# Editing a nanobody against a SpoIIAA-like protein

The target is a SpoIIAA-like protein from an unclassified Syntrophorhabdus, possibly a single domain of it.

Target sequence: MGVILQQEEDNVRVLRVEGILRKSEFDAVIKPEAEQWGPQTRVRLLVLAEGFQGWERSEEWGDISFILKYGDRIDRIAIVADQKWETELLIFAAAGLRRAPVKFFPLRQIGSARAWLREKG

Starting nanobody, numbered sequentially rather than by an antibody scheme: QVQLVESGGGLVRTGGSLRLSCAASGSTLSNSLVKWYRQAPGLQREWIATISSDGSASYASSVEGRFTGSRENEETVYLYLNNLEPEDTAVYYCEVVEVGTFDQYWGQGTQVTVSS

Here is the predicted structure of the unmutated complex.
């Protein structure tokens, strides 16, 4: 299993990604979580992608209808990964979001990513 | 099918410069990321640069400040290699990643050899 979602206290969700990210595995993790979000839910996502090795090729990645519906509940996304993936991960995470800032952090800066997720604003 | 051709490699002395190109046929690069990699014999392929569709670029620390990527048009991306050192000797590859599908295309590579 290459995708795991964990809840932490303080409205933080941690998404761990290893290997090739497959659309079906991503959806199986994120959709049940997001469907529990009420209209007043606010979450902050930490994406830990140290073991990320790229994307399954799929036209299904073009379907962003789900994130358009629930993306307003996301206040911030912090991404921790190898720099070679920075641009792709930023594009993917920002797709369909309206206002949530998305910030990339190198692998050794997970502490900075967690601090940024806790900032007010 | 998209086909990619790298060119511009060759033999150059330490401190020299080269311009590599990644040219597409059968499609355009306007909605794609262009990534550059290099591989010396017996070593793993190393990511060195990403040039986004808007022309912005990021670089591995091993080449930052010496290499510059740019888009020239919808079909061609360049990588300028400056202040080359023998450690830069490798086959250089471009990879094109289609943003909406993550379809990936690779060229055949172009050899860069840096002599002392």
């Amino acid at each position: 299993m290459g995708v795991i979602l964990q809840q932490e206290e303080d409205n933080v969700r941690v998404l761990r990604v290893e290997g090739i990210l497959r659309k079906s595995e991503f959806d199986a993790v994120i959709k049940p979580e997001a469907e529990q979000w009420g209209p007043q839910t606010r979450v902050r996502l930490l994406v830990l992608a140290e073991g990320f090795q790229g994307w399954e090729r799929s036209e299904e990645w073009g379907d962003i209808s789900f994130i358009l519906k629930y993306g307003d509940r996301i206040d911030r996304i912090a991404i921790v990964a190898d720099q070679k993936w920075e641009t792709e991960l930023l594009i993917f995470a920002a797709a369909g979001l309206r206002r949530a800032p998305v910030k990339f952090f190198p692998l050794r800066q997970i502490g900075s990513a967690r601090a940024w997720l806790r900032e007010k604003g | 099918q998209v086909q990619l051709v790298e060119s511009g490699g060759g033999l150059v002395r330490t401190g020299g410069s080269l311009r590599l190109s990644c040219a597409a046929s059968g499609s355009t690069l306007s909605n794609s990321l262009v990534k550059w990699y290099r591989q010396a014999p017996g070593l793993q392929r190393e990511w060195i640069a990403t040039i986004s569709s808007d022309g912005s670029a990021s670089y591995a620390s091993s080449v930052e400040g010496r290499f510059t990527g740019s888009r020239e048009n919808e079909e061609t991306v360049y990588l300028y290699l400056n202040n080359l050192e023998p450690e830069d000797t490798a086959v250089y590859y471009c990879e094109v990643v289609e943003v909406g599908t993550f379809d990936q295309y690779w060229g055949q590579g172009t050899q860069v050899t840096v002599s002392s």

Binding has not been measured, and every structure and effect described here is a computed prediction.

## V97I

The first candidate lengthens binder V97, a CDR3 residue that grazes target E88. Following V97I, the target is predicted to be bound less well than by the starting design, which remains the baseline.

Isoleucine makes fuller contact with E88, so more contact alone is not enough. The extra carbon may crowd a glutamate that already forms a salt bridge with binder K35.

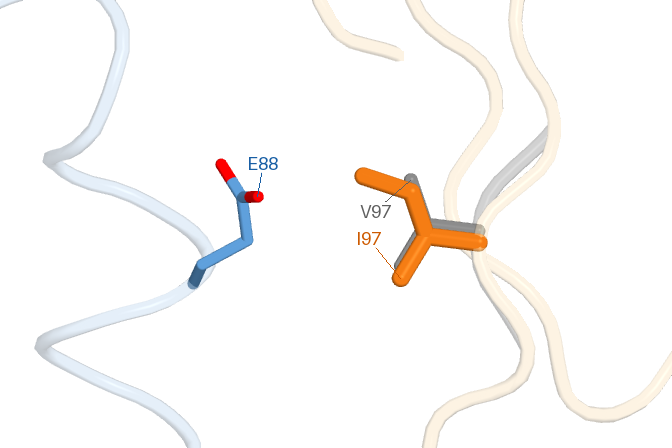
V97I beside target E88, with the old side chain in gray, the new one in orange and the target in blue. These views use one predicted model apiece and draw its polar contacts as dashes; some don't hold up in repeat predictions, and the text doesn't count them.

## S58Y and F102Y

Binder S58 in CDR2 lightly touches target T87, while binder F102 in CDR3 rests against target W55, W61 and F92. With both changed to tyrosine, the prediction is a large regression from the baseline.

The candidate has no reliable docked position. One edit adds considerable bulk and the other brings a hydroxyl to an aromatic patch, and either could be responsible.

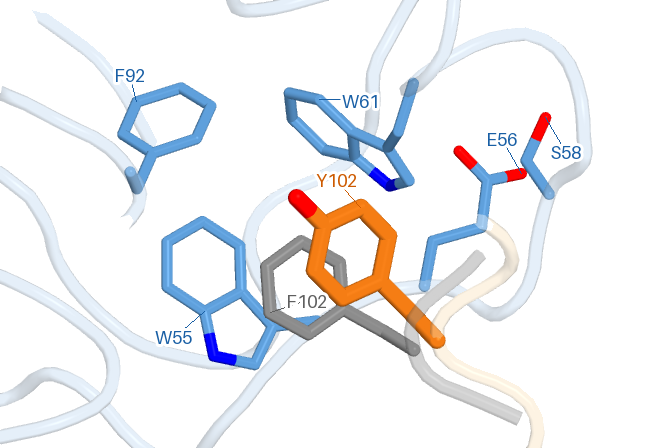
F102Y, laid onto the baseline's pose, with target W55, W61 and F92.

## T50W and D103R

Binder T50 in CDR2 lies against target T87, and binder D103 in CDR3 brushes target R57. If you make T50W and D103R together, predicted binding goes down sharply.

The complex cannot be placed with confidence. Tryptophan may be too large for the space beside T87, and arginine may repel R57, but the two effects are not separated.

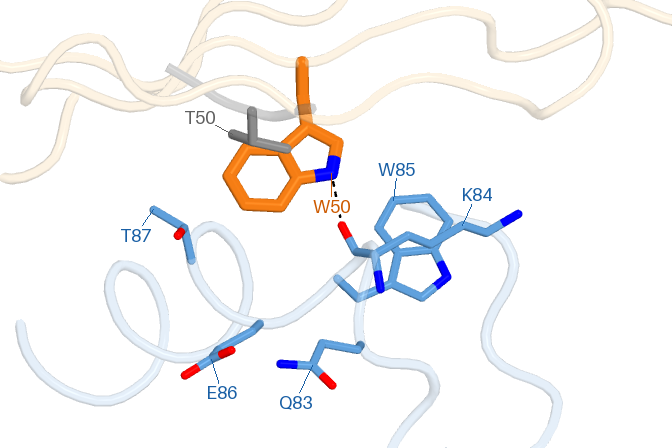
T50W near target residues Q83 to T87.

## L33G

Binder L33 in CDR1 sits against T87, E88 and I91 on a target helix. Variant L33G has far lower predicted affinity than the baseline.

No dependable pose remains. Glycine removes the whole side chain, probably uncovering a nonpolar surface formed by I91 and the carbon atoms of its neighbours. It may also loosen the binder's backbone.

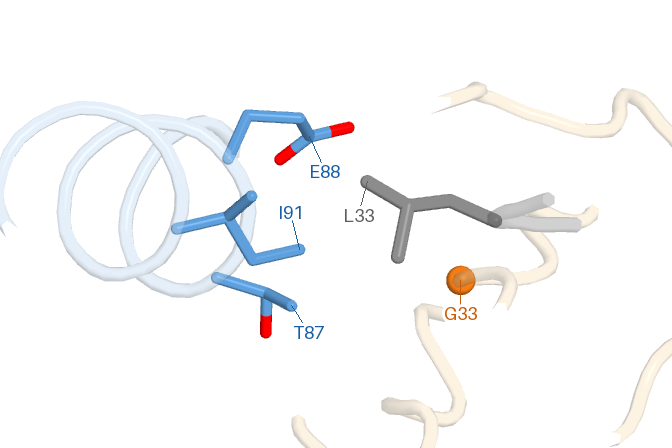
L33G with target T87, E88 and I91.

## L33V and Q104L

This candidate shortens the leucine that meets target T87, E88 and I91, and replaces binder Q104, a CDR3 residue in slight contact with target W55 and R57. For predicted binding, the pair is strongly detrimental.

The docking is again uncertain. Valine is hydrophobic but may not reach as far as leucine, although Q104L could share the blame.

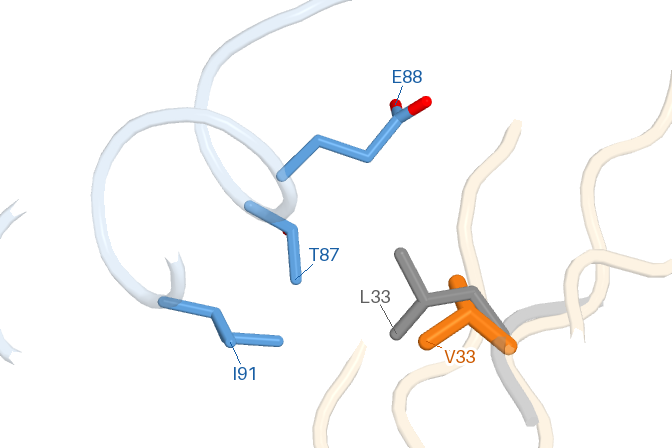
L33V, laid onto the baseline's pose, with target T87, E88 and I91.

## L33N

Here the leucine facing target T87, E88 and I91 becomes asparagine, which is similar in outline but polar. The L33N change seems to hurt predicted binding.

Asparagine reaches the same target residues, but only faintly. Its leucine-like branching may explain why it costs less than glycine, while its amide is probably a poor partner for I91.

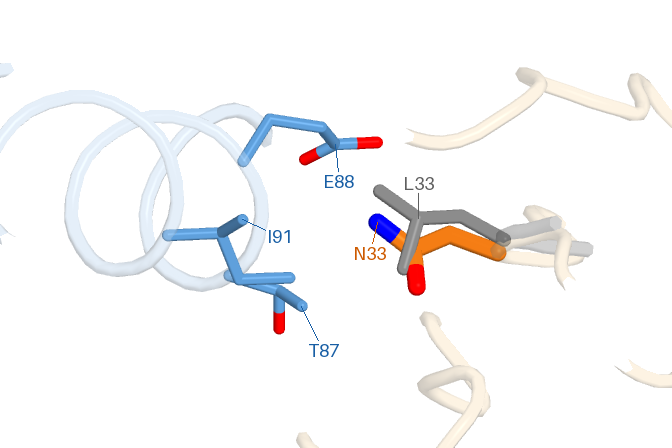
L33N with target T87, E88 and I91.

## L33I and V97I

Isoleucine now replaces both binder L33, against target T87, E88 and I91, and binder V97, at the edge of target E88. Following these edits, the target is expected to be bound far less well than by the baseline.

No convincing pose emerges. V97I alone costs less, which suggests that L33I adds to the damage, perhaps because it branches closer to the backbone than leucine does.

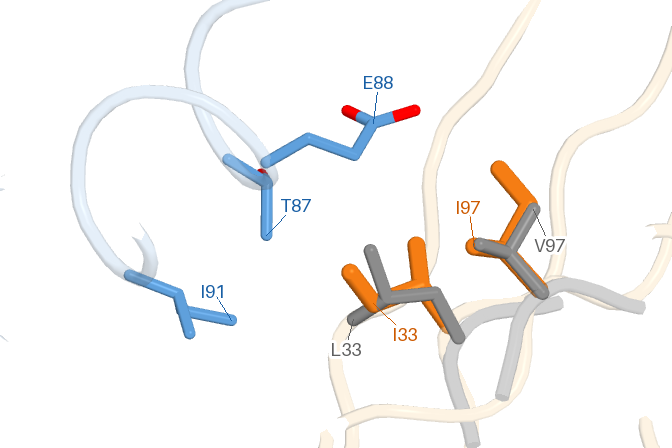
L33I and V97I with target T87, E88 and I91.

## F102I

This edit removes the binder ring that meets target W55, W61 and F92. The computed result for F102I is a severe regression from the baseline.

The nanobody has no well-defined placement. Isoleucine is shorter than phenylalanine and lacks a flat face, so it probably cannot span the target's aromatic cluster.

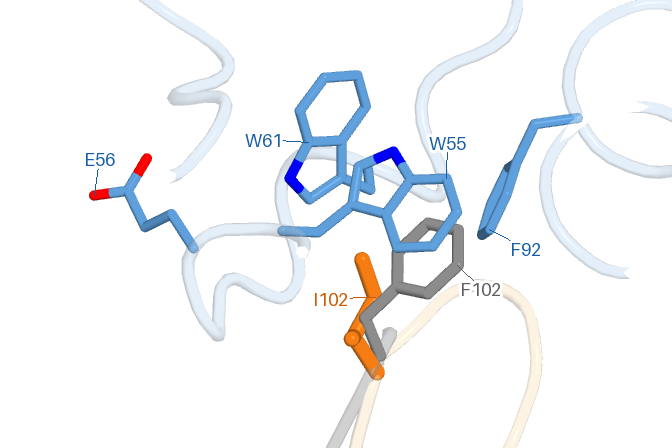
F102I with target W55, W61 and F92.

## L33F and K35L

Binder L33 covers target T87, E88 and I91. Nearby, binder K35 lies along E88, forms a salt bridge with it and hydrogen-bonds to the backbone of target K84. If you make L33F and K35L, predicted binding drops steeply.

The pose becomes unreliable. Leucine can make neither of lysine's polar bonds, and phenylalanine may overfill position 33, but neither edit is tested alone.

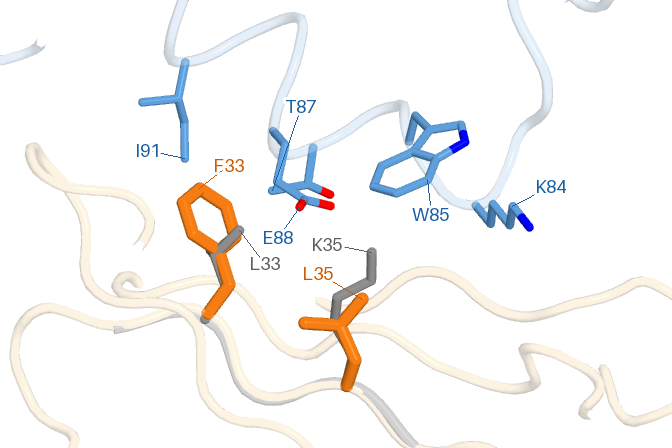
L33F and K35L, laid onto the baseline's pose, with target K84, T87, E88 and I91.

## G100R

Binder G100 in CDR3 makes glancing contact with target S58, W61 and G62. Variant G100R has higher predicted affinity than the baseline and is carried forward.

Arginine touches the same residues just as lightly, so the contacts do not explain the gain. Replacing glycine might steady the loop, or the positive charge might suit this acidic stretch of the target.

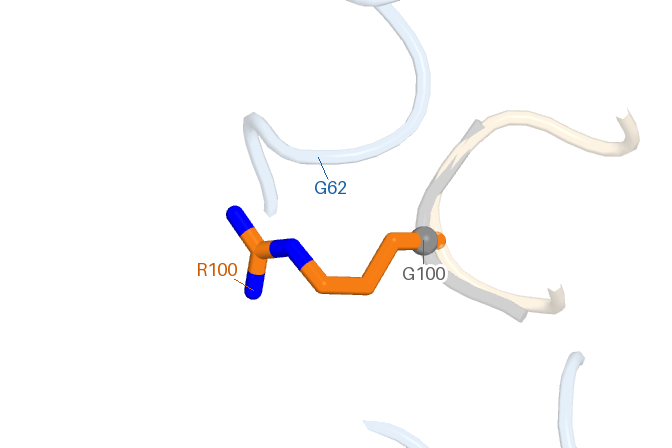
G100R near target G62.

## F102L

On the baseline carrying R100, leucine replaces the phenylalanine that spans target W55, W61 and F92. For modelled binding, F102L is highly detrimental.

Of these partners, leucine keeps only W55. Neighbouring binder T101 also loses its backbone hydrogen bond to target S58 and its contact with target E59. The ring therefore seems both to fill the aromatic site and to hold the adjoining loop in place.

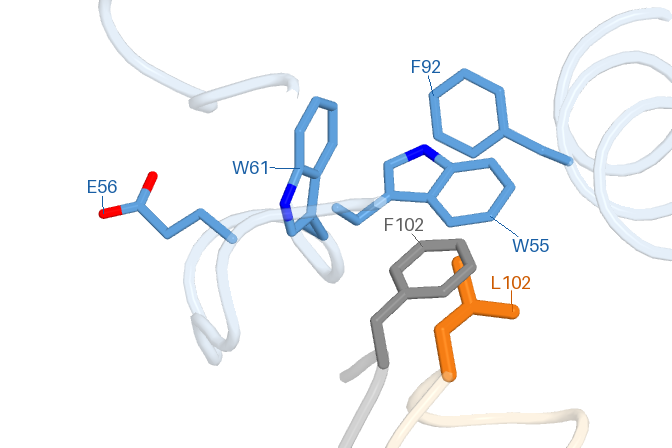
F102L with target W55, W61 and F92.

## S52R and V97Q

Binder S52 in CDR2 skims target T87, and binder V97 skims target E88. In the prediction, the change to arginine and glutamine seems to hurt badly.

No trustworthy complex is obtained. Both new side chains are longer and may crowd the helix, though their separate effects are unknown.

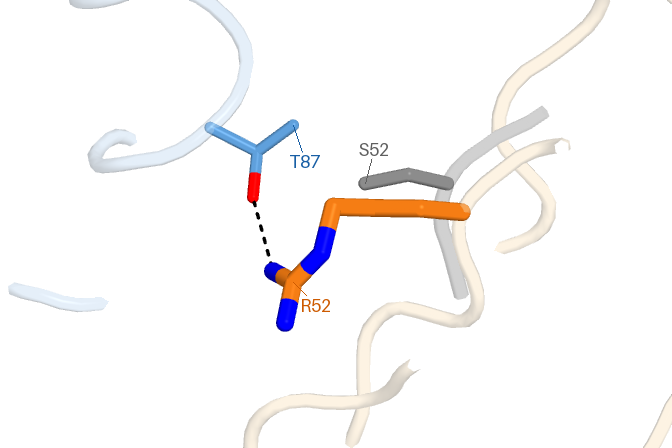
S52R beside target T87.

## S52D

The serine in light contact with target T87 now becomes aspartate. Following S52D, the target is predicted to be bound better, and this candidate becomes the baseline.

Aspartate settles more firmly against T87 without forming a salt bridge. A modest increase in size may be what this space accommodates, and whether the charge matters is unclear.

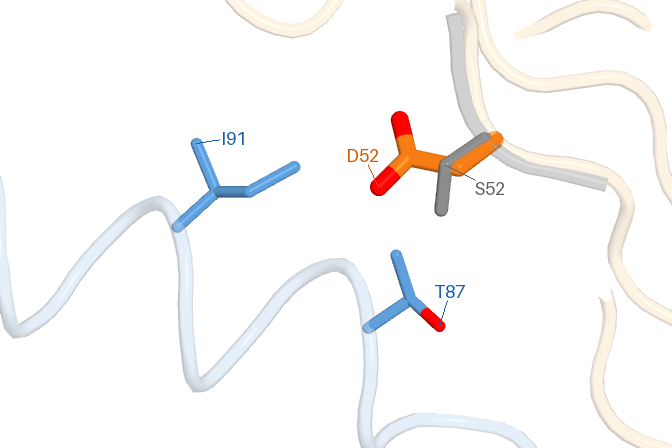
S52D with target T87 and I91.

## S58N and D103A

Binder S58 only grazes target T87. In the present baseline, binder D103 lies against target R57 and forms a salt bridge with it. The computed result for S58N with D103A is an improvement, and both edits are kept.

N58 gains a hydrogen bond to T87, while A103 stays against R57 without the charge pairing. Neither edit can claim the credit alone, but the salt bridge appears dispensable. Exposed ion pairs often contribute little because water competes for both partners.

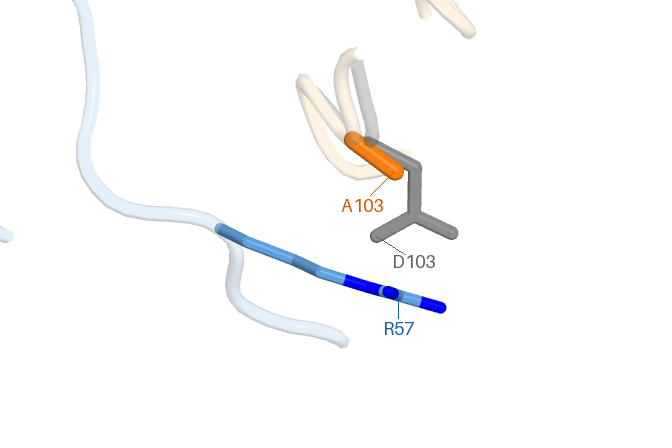
D103A beside target R57.

## T101S

Binder T101 touches target S58 and E59, and its backbone hydrogen-bonds to that of S58. If you make T101S, predicted binding stays about the same, so the baseline keeps threonine.

Serine preserves the hydrogen bond and the E59 contact but no longer rests against S58. The backbone probably matters more here than threonine's methyl group.

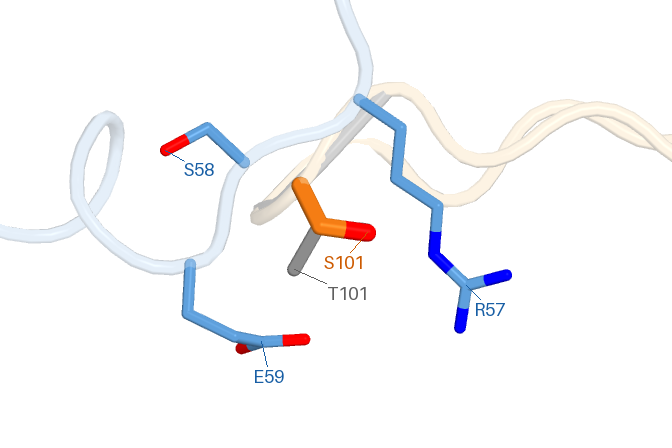
T101S with target R57, S58 and E59.

## A103G

Binder A103 places its methyl group against target R57. Variant A103G roughly matches the baseline in predicted affinity and is not carried forward.

Glycine leaves only a faint contact with R57. Since this costs nothing evident, the side chain at this position seems to contribute little.

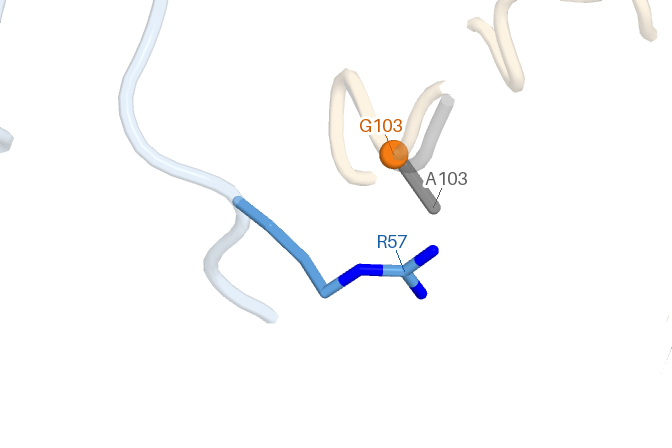
A103G beside target R57.

## N58Y and F102Y

Binder N58 hydrogen-bonds to target T87, and binder F102 meets target W55, W61 and F92. For predicted binding, changing both to tyrosine is detrimental.

Y102 keeps the aromatic contacts, whereas Y58 loses the hydrogen bond and merely brushes T87. This might implicate position 58, but burying a hydroxyl at 102 could also be costly. The same tyrosines do more harm in the starting design, so the edits kept since may cushion them.

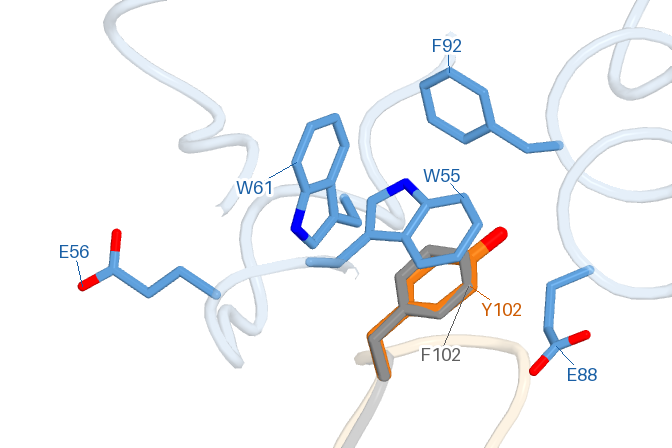
F102Y with target W55, W61 and F92.

## L33N with D52, N58, R100 and A103

Asparagine again replaces the leucine against target T87, E88 and I91, now on the updated baseline. This time the change seems to hurt predicted binding severely.

N33 makes only weak contact with those residues, and the disturbance spreads. Binder D52 loses its packing against T87, and binder N58 trades its hydrogen bond to T87 for one to target E86. Leucine may thus help position CDR2 on the helix.

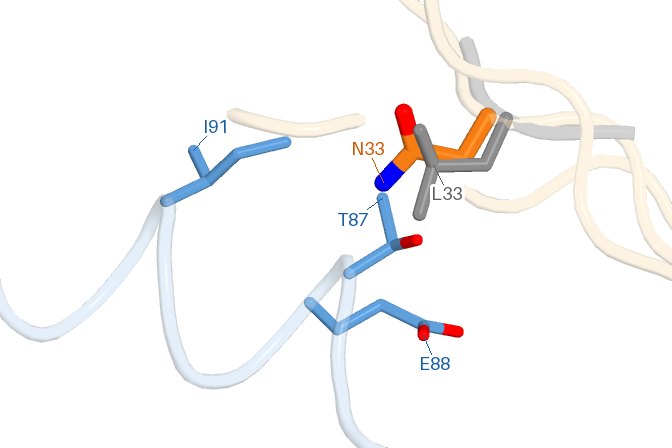
L33N in the updated baseline, with target T87, E88 and I91.

## Y59H

Binder Y59 in CDR2 hydrogen-bonds through its backbone to target Q83. Following Y59H, the target is expected to be bound about as well as by the baseline, which is retained.

Histidine keeps that bond, as is reasonable for a main-chain interaction. Binder N58 loses its hydrogen bond to target T87 at no evident cost, which cautions against crediting that bond alone for the earlier gain.

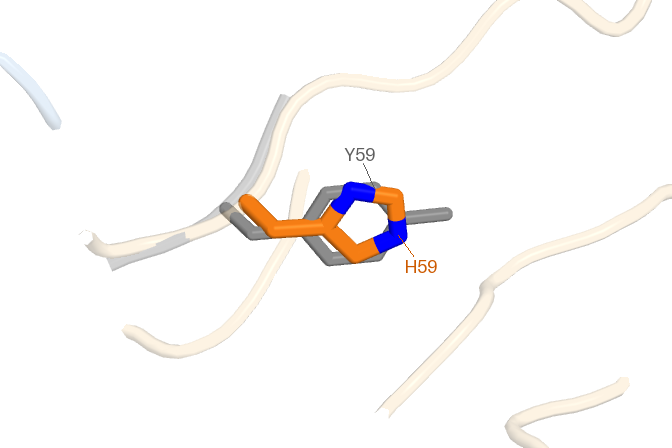
Y59H, with no target residue close enough to be drawn.

## What the target wants from a binder

The best design carries S52D, S58N, G100R and D103A. It has a confidently modelled interface and is predicted to bind far better than the starting nanobody.

Final sequence: QVQLVESGGGLVRTGGSLRLSCAASGSTLSNSLVKWYRQAPGLQREWIATIDSDGSANYASSVEGRFTGSRENEETVYLYLNNLEPEDTAVYYCEVVEVRTFAQYWGQGTQVTVSS

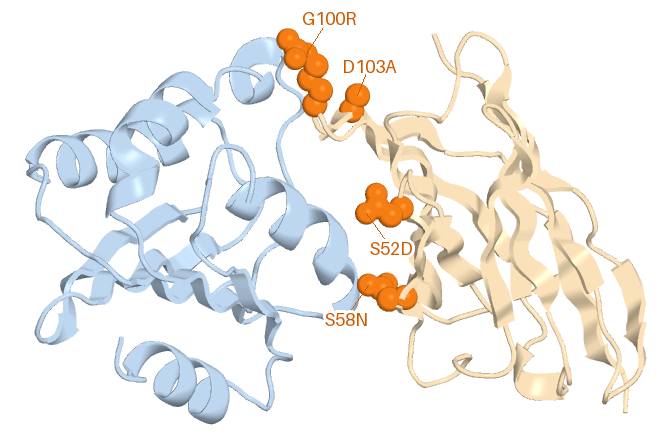
The whole final complex, with the target in pale blue, the binder in pale orange and the side chains that differ from the start as orange spheres.

The predictions favor two hydrophobic anchors with particular shapes. Binder L33 covers target T87, E88 and I91, and binder F102 spans target W55, W61 and F92. Every candidate that alters either fares worse. The single edits argue most directly against glycine or asparagine at 33 and against aliphatic side chains at 102.

Along the target helix, the favored design keeps binder K35 paired with E88, framework W47 against Q83 and K84, and T50 against T87, although none of these is tested alone. Compact residues appear to suit the surroundings of T87 and E88: aspartate at binder position 52, asparagine at 58 and valine at 97. Candidates with bulky replacements at 50, 52 or 58 all lose ground, though always alongside another edit.

Binder positions 59 and 101 hydrogen-bond through their backbones and tolerate the conservative changes tried. Alanine or glycine suffices at 103, with no salt bridge to target R57, and arginine is favored over glycine at 100 for reasons the contacts leave open. Overall, the predictions favor preserving both anchors and refining the positions around them without crowding the helix.